# Reading a nanobody's interface with a PepSY domain-containing protein

The target, a PepSY domain-containing protein from Paracoccaceae: MTRLLTSLTTFLTIITASAVHAEPNCGPRAAVIAHLADNFGESRQSIGMGQEGRVVEVFASPETGTWTITVTLPNGTTCLVAAGSAFELLAEAPTPGGTES

The starting nanobody: QVQLVESGGGLVQPGGSLRLSCAASGSFSKDSLRGWYRQAPGKQRELVAHIVSSGGADYADSVKGRFTISRDNAKNTVYLQMNSLKPEDTAVYYCNEQRFTLDRGSRSFSLTVISWGQGTQVTVSS

Structure prediction before any mutation:
Amino acid sequence: MTRLLTSLTTFLTIITASAVHAEPNCGPRAAVIAHLADNFGESRQSIGMGQEGRVVEVFASPETGTWTITVTLPNGTTCLVAAGSAFELLAEAPTPGGTES
Amino acid sequence: QVQLVESGGGLVQPGGSLRLSCAASGSFSKDSLRGWYRQAPGKQRELVAHIVSSGGADYADSVKGRFTISRDNAKNTVYLQMNSLKPEDTAVYYCNEQRFTLDRGSRSFSLTVISWGQGTQVTVSS
Repeated sequence: MTRLLTSLTTFLTIITASAVHAEPNCGPRAAVIAHLADNFGESRQSIGMGQEGRVVEVFASPETGTWTITVTLPNGTTCLVAAGSAFELLAEAPTPGGTES
Repeated sequence: QVQLVESGGGLVQPGGSLRLSCAASGSFSKDSLRGWYRQAPGKQRELVAHIVSSGGADYADSVKGRFTISRDNAKNTVYLQMNSLKPEDTAVYYCNEQRFTLDRGSRSFSLTVISWGQGTQVTVSS
């Protein structure tokens, strides 16, 4: 009884600590980037500034074709927006006329 | 459980420098995040810097350009070089280790605290 309760308490503590901080799809930028590199071979391919100080980044592996899009918030938190396969880096010229109707 | 021991704190004049060390009992795994937090009296503990085993790092805006986090994986040690110190940097500095997991399919990220150090006091007197 006591040994089982001690094990359950430790497990519950870990769950509680995890629930205190994170948005489900967000984490520290360094950890997100490291995980993408180490587990998927993905490196940053592009970067863009969004509204309200948000930074959009695309990570991809040319070798596996996997890719991930992240948004980094002004506080440095990085969120996973989308991921997939069959990544291709393109160098297409913009369509002439630029302004949409 | 990884044990973490901070050292290098002390009293320093404004504009001075200190180097904090965090010696760990275990190796720095690729799924771990090690970092420095600080807590001033009456305030919440706040992030100062994080580092991963490959060297990637994040900094709080308040310390960017003044502080540098680094690691020596052979010594299982993480460092915080603090330059241009200000009175508002006065706090107890804590080292920690966290484990992260990420699942791209479900777009979920999890960060679990593994351990905290005991803390080292940094005092910047005006």

The site comprises a target helix from Arg29 to Phe40, neighbouring loops, and strands around Pro28, Thr68 and Leu80. The binder meets it mainly through CDR2 and CDR3. Numbering is sequential along each chain.

All structures and outcomes here are computed, and none has been confirmed by experiment. Each candidate carries mutations in the binder and is compared with the reference, the best design so far.

## Glycine 56 to aspartate, alanine 57 to threonine

Do these mutations strengthen, weaken or preserve binding? They weaken it greatly, by this estimate. Both small CDR2 residues originally graze target Ala30, and the candidate has no reliable pose. Larger side chains may crowd this turn.

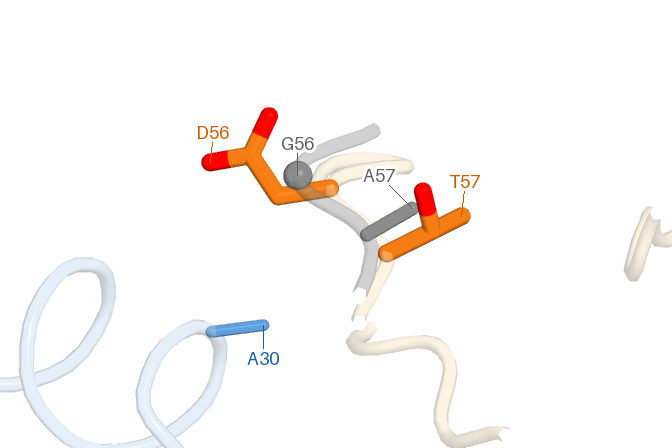
Aspartate 56 and threonine 57 near target Ala30, with old side chains gray, new ones orange and target residues blue. Throughout, dashed lines are the polar contacts of just the one model drawn; the text follows the consensus of the predictions, so the two can differ.

## Aspartate 103 to proline

Where does this candidate land relative to the reference? Below it, in the prediction, with no dependable pose. Binder Asp103 has no steady target contact to lose, so proline perhaps restricts the shape of CDR3.

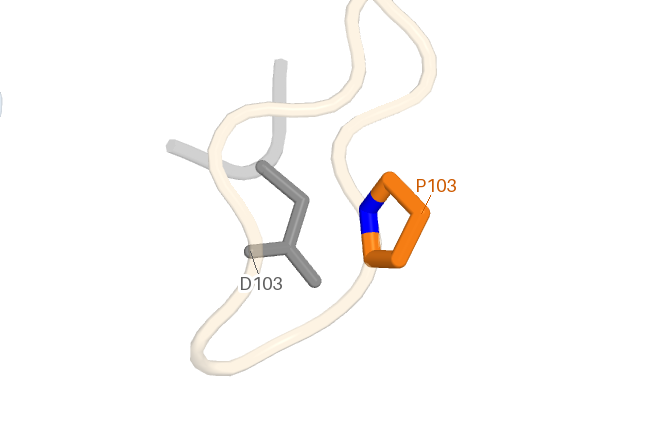
Proline 103 laid onto the earlier pose, with no target residue close enough to draw.

## Leucine 102 to glycine, arginine 107 to serine

Is this a worse binder than the reference? Yes, it is predicted to bind worse. Binder Leu102 rests against target Val32, His35 and Leu80, while Arg107 touches target Leu80 and hydrogen-bonds to the Val81 backbone. In a shifted pose, glycine only brushes target Phe40 and serine has no lasting partner.

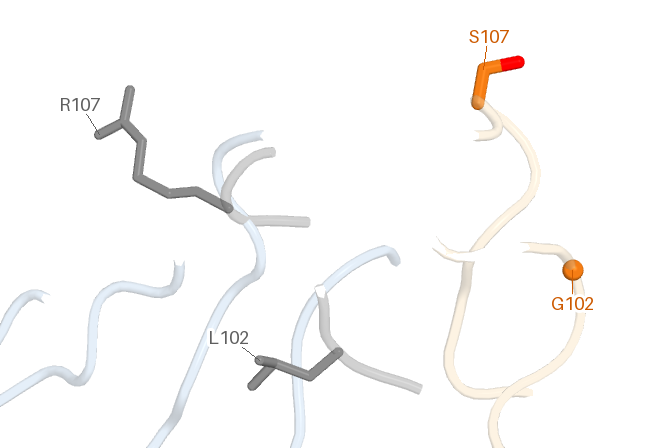
Glycine 102 and serine 107, with the old binder laid onto the new pose.

## Phenylalanine 109 to tryptophan, threonine 112 to leucine

Could these give a tighter hold? No, the modelled hold is looser. The larger ring at 109 trades target Pro28 and Ala31 for Asn25, and position 112 loses a faint contact. Binder Leu102 also leaves target Val32, suggesting that the loop seats less well.

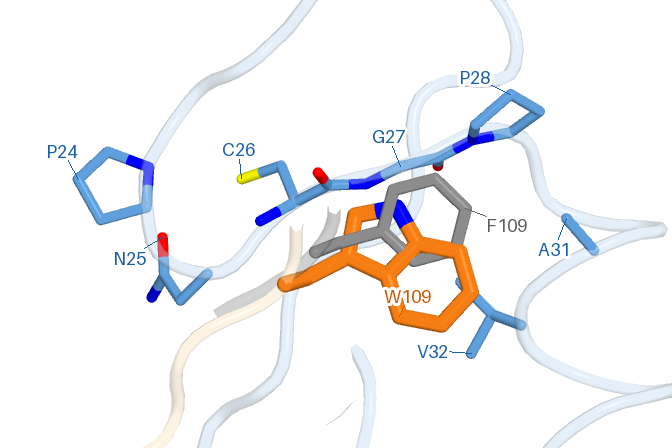
Tryptophan 109 beside target Pro24 to Pro28, Ala31 and Val32.

## Aspartate 58 to threonine, leucine 102 to isoleucine

How should we rate this pair? Very harmful to predicted binding, with no trustworthy pose. Binder Asp58 hydrogen-bonds to the backbone of target Arg29 and Ala30, where a helix begins and a negative charge is typically welcome. Threonine lacks that charge, and isoleucine branches differently from leucine. Either could be responsible.

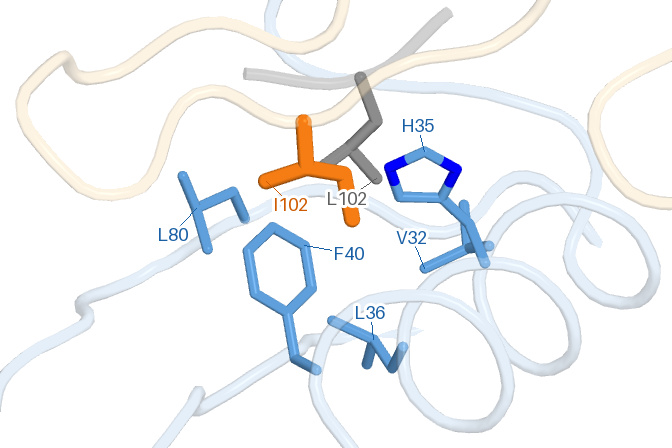
Isoleucine 102 near target Val32, His35, Leu36, Phe40 and Leu80.

## Valine 52 to leucine, aspartate 58 to glutamate

Do these favour or disfavour binding? They strongly disfavour it in the model, which finds no convincing pose. Binder Val52 lies against target Ala30 and Ala34. Both mutations preserve chemistry but add a carbon, so the fit against the helix may leave little spare room.

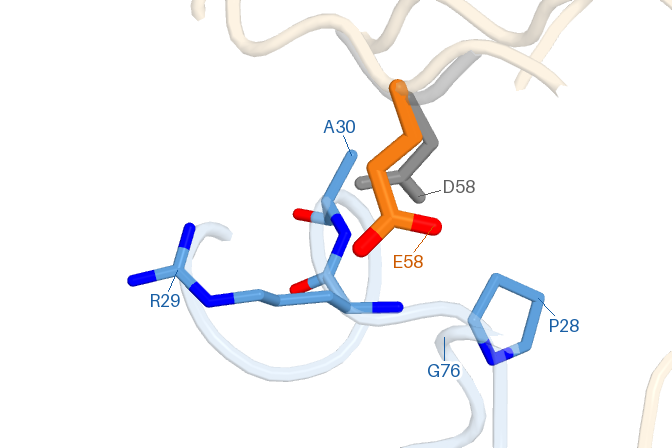
Glutamate 58 laid onto the earlier pose near target Pro28, Arg29 and Ala30.

## Serine 108 to tyrosine, valine 113 to threonine

Is binding strengthened, weakened or preserved? Strengthened, by this estimate. Serine 108 skims target Pro24, Asn25 and Leu80, tyrosine skims only Leu80, and position 113 has no steady contact either way. The contacts do not explain the gain. Both mutations enter the reference.

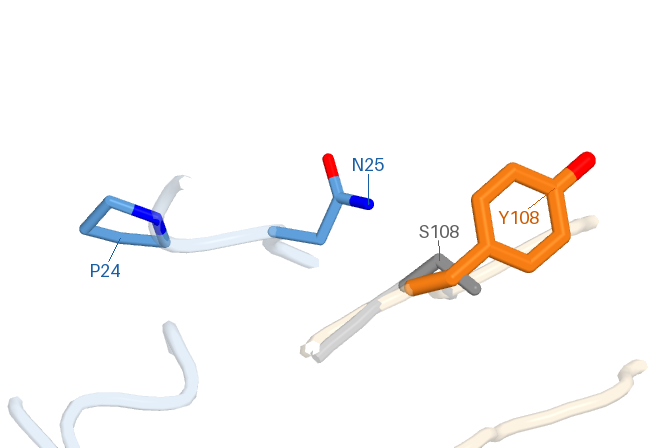
Tyrosine 108 near target Pro24 and Asn25.

## Alanine 57 to leucine, phenylalanine 109 to leucine

Where does this pair land against the new reference? Far below it, as computed. Binder Leu109 keeps target Cys26 and gains Asn25 and Leu80, but gives up Gly27, Pro28, Ala31 and Val32. Leu57 leaves target Ala30, and its neighbour Asp58 loses both backbone hydrogen bonds, so disturbance of CDR2 may contribute.

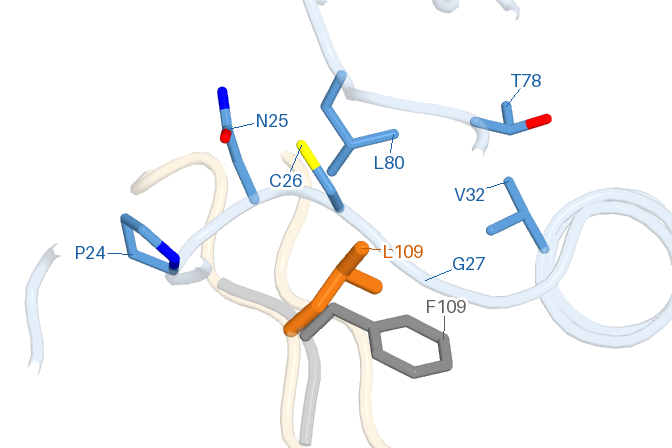
Leucine 109 near target Asn25, Cys26, Gly27, Val32 and Leu80.

## Leucine 102 to tyrosine, leucine 111 to phenylalanine

Does this make a worse binder? Yes, a much worse one is predicted, without a reliable pose. Binder Leu102 fits between the target's helix and strand, and Leu111 lies on target Pro28. A rigid ring might be too bulky in either place.

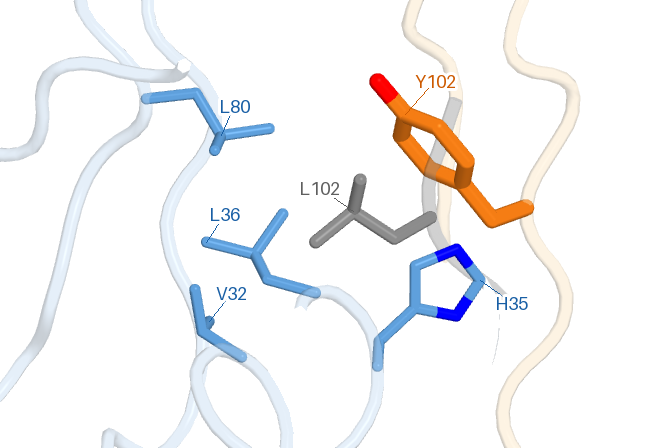
Tyrosine 102 laid onto the earlier pose among target Val32, His35, Leu36 and Leu80.

## Arginine 107 to glycine

Could this tighten the hold? No, the predicted hold stays similar, and the reference stands. Arginine's contacts with target Leu80 and Val81 give way to a backbone-to-backbone hydrogen bond with Asn25. The long, charged side chain appears dispensable.

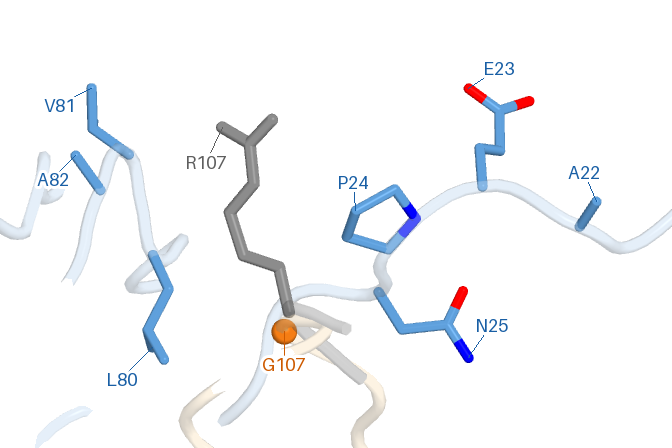
Glycine 107 near target Asn25, Leu80, Val81 and Ala82.

## Aspartate 58 to glycine, leucine 102 to glutamate

How do these mutations rate? Very harmful, the model suggests. Binder Gly58 loses aspartate's bonds to the start of the target helix. Glu102 hydrogen-bonds to target His35 but abandons Val32 and Leu80, and the pose shifts. A charged group is probably a poor substitute on this hydrophobic patch.

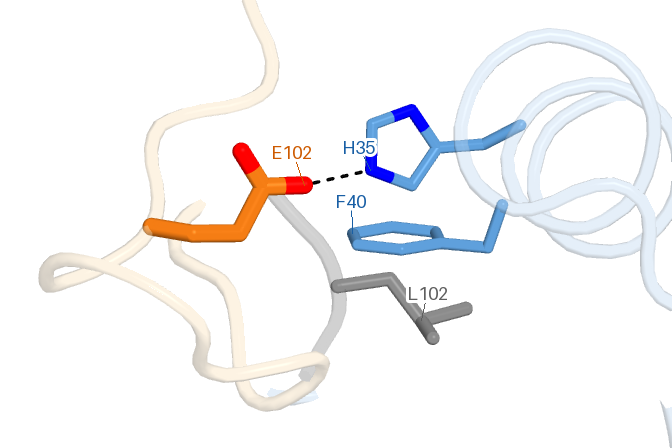
Glutamate 102 near target His35 and Phe40, with the old binder laid onto the new pose.

## Aspartate 58 to proline, leucine 102 to arginine

Is binding favoured or disfavoured here? Heavily disfavoured in the prediction, and no credible pose emerges. Proline cannot reproduce aspartate's side-chain hydrogen bonds, while arginine brings charge where leucine meets target Val32 and Leu80. Their effects cannot be separated.

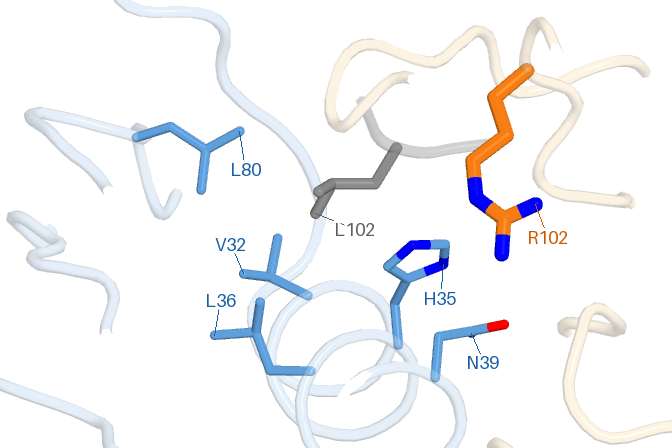
Arginine 102 laid onto the earlier pose near target Val32, His35, Leu36, Asn39 and Leu80.

## Arginine 104 to glutamate, glycine 105 to glutamate

Would these strengthen, weaken or preserve binding? Weaken it, by this estimate. Binder Arg104 lies against target Leu36, Phe40 and Ala83, forms a salt bridge with Glu42, and hydrogen-bonds to Thr68 and the Trp67 backbone. In a shifted pose, Glu104 touches only target Asn39 and Phe40, while position 105 still has no steady partner. Repulsion from target Glu42 is a plausible cause.

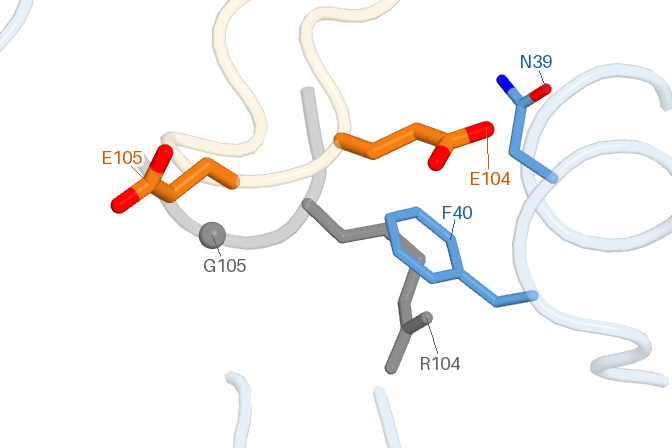
Glutamates 104 and 105 with target Asn39 and Phe40, the old binder laid onto the new pose.

## Arginine 107 to leucine, tyrosine 108 to arginine

Where does this candidate fall relative to the reference? Above it, as computed. Binder Leu107 gives up the hydrogen bond to target Val81 and settles against Leu80 and Ala82, while Arg108, like tyrosine, hardly meets the target. Binder Leu102 also gains target Leu36. Better hydrophobic packing may be the reason, though neither mutation is tested alone. Both are carried forward.

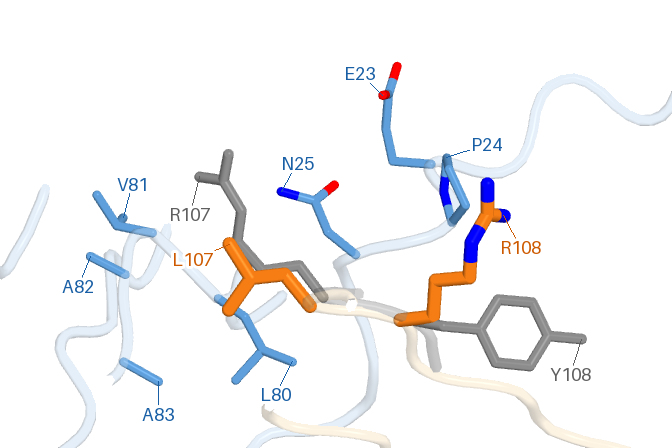
Leucine 107 and arginine 108 near target Pro24, Asn25, Leu80 and Ala82.

## Lysine 30 to tyrosine, leucine 102 to threonine

Is the binder worse for these changes? Yes, far worse in the model, with no dependable pose. Tyrosine removes a positive charge beside target Asp38. Threonine is shorter and more polar than leucine, and may underfill the space among target Val32, His35, Leu36 and Leu80.

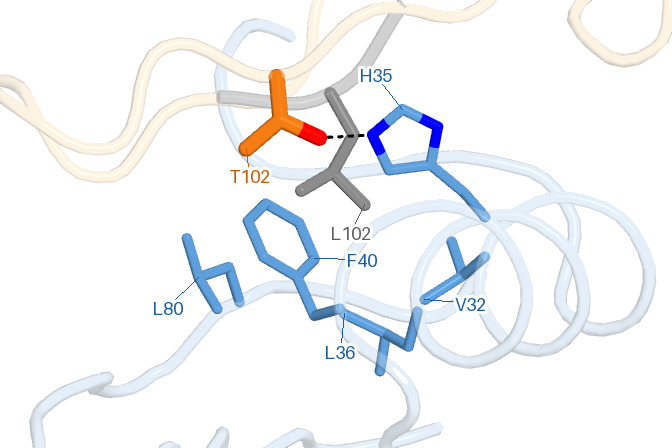
Threonine 102 near target Val32, His35, Leu36, Phe40 and Leu80.

## Leucine 102 to glycine

Might this mutation alone give a tighter hold? No, a much looser one is predicted. Glycine keeps the backbone hydrogen bond to target His35 but loses all of leucine's packing. This isolates the position and suggests that the bond cannot compensate for the missing side chain.

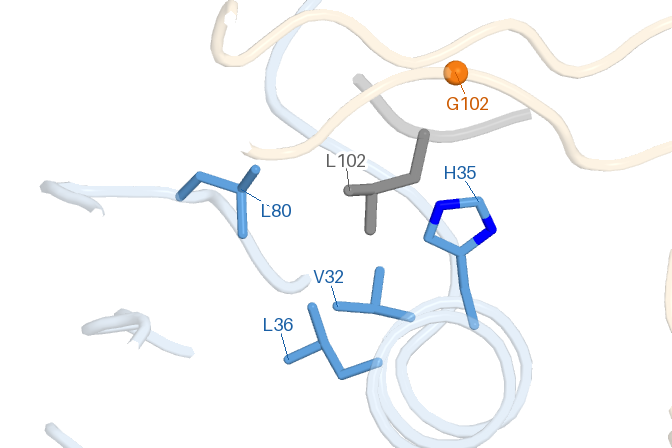
Glycine 102 facing target Val32, His35, Leu36 and Leu80.

## Leucine 102 to lysine

How would you rate this one? Very harmful to expected binding. Lysine keeps no steady target contact, and the pose shifts. Length apparently cannot replace leucine's shape and nonpolar character, and burying a charge here would probably be costly.

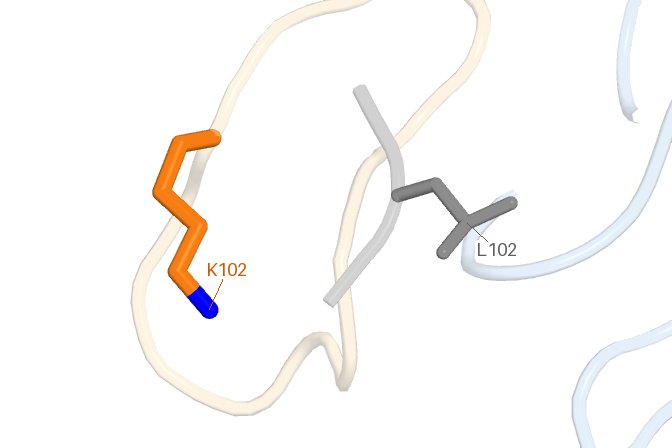
Lysine 102, with the old binder laid onto the new pose.

## Phenylalanine 109 to isoleucine

Does this favour or disfavour binding? It favours it, the model predicts, and is kept. Isoleucine retains target Cys26 and Gly27 and gains Asn25 and Leu80, giving up Pro28, Ala31, Val32 and a backbone bond to Pro24. Binder Leu33 and Phe100 pick up target Ala31 and Val32 respectively, so the smaller side chain may let its neighbours settle. Leucine makes similar contacts at 109, but its poor result comes with a second mutation and an earlier reference.

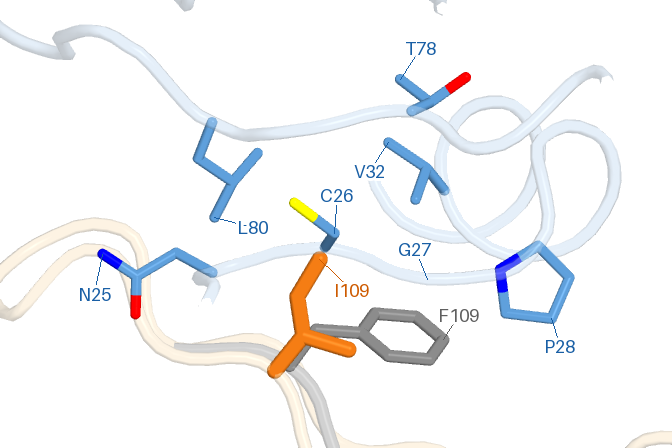
Isoleucine 109 near target Asn25, Cys26, Gly27 and Leu80.

## What the predictions favor

That last candidate is the best overall, with a confidently modelled interface and far better predicted binding than the start. It carries Leu107, Arg108, Ile109 and Thr113.

Its sequence: QVQLVESGGGLVQPGGSLRLSCAASGSFSKDSLRGWYRQAPGKQRELVAHIVSSGGADYADSVKGRFTISRDNAKNTVYLQMNSLKPEDTAVYYCNEQRFTLDRGSLRISLTTISWGQGTQVTVSS

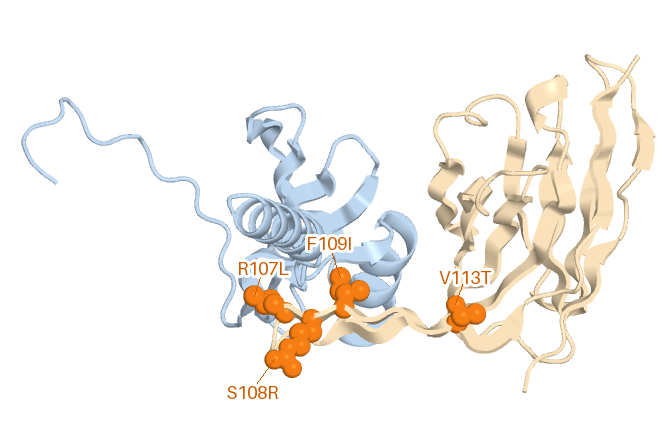
The final complex, with the target pale blue, the binder pale orange and changed side chains as orange spheres.

The predictions favor leucine at binder position 102, filling the patch formed by target Val32, His35, Leu36 and Leu80. Binder Arg104 supplies a positive charge for target Glu42, and Asp58 a short acidic side chain for the start of the helix, though neither is tested alone. Aliphatic side chains at 107 and 109 suit the surface around target Leu80, while binder Leu33, Val52, Phe100 and Leu111 cover target Pro28 and the helix face.

The predictions argue against glycine or charge at binder position 102 and proline at 103. Less certainly, since the evidence comes from paired mutations, they discourage acidic residues at 104 and 105, tryptophan at 109, and extra bulk in CDR2.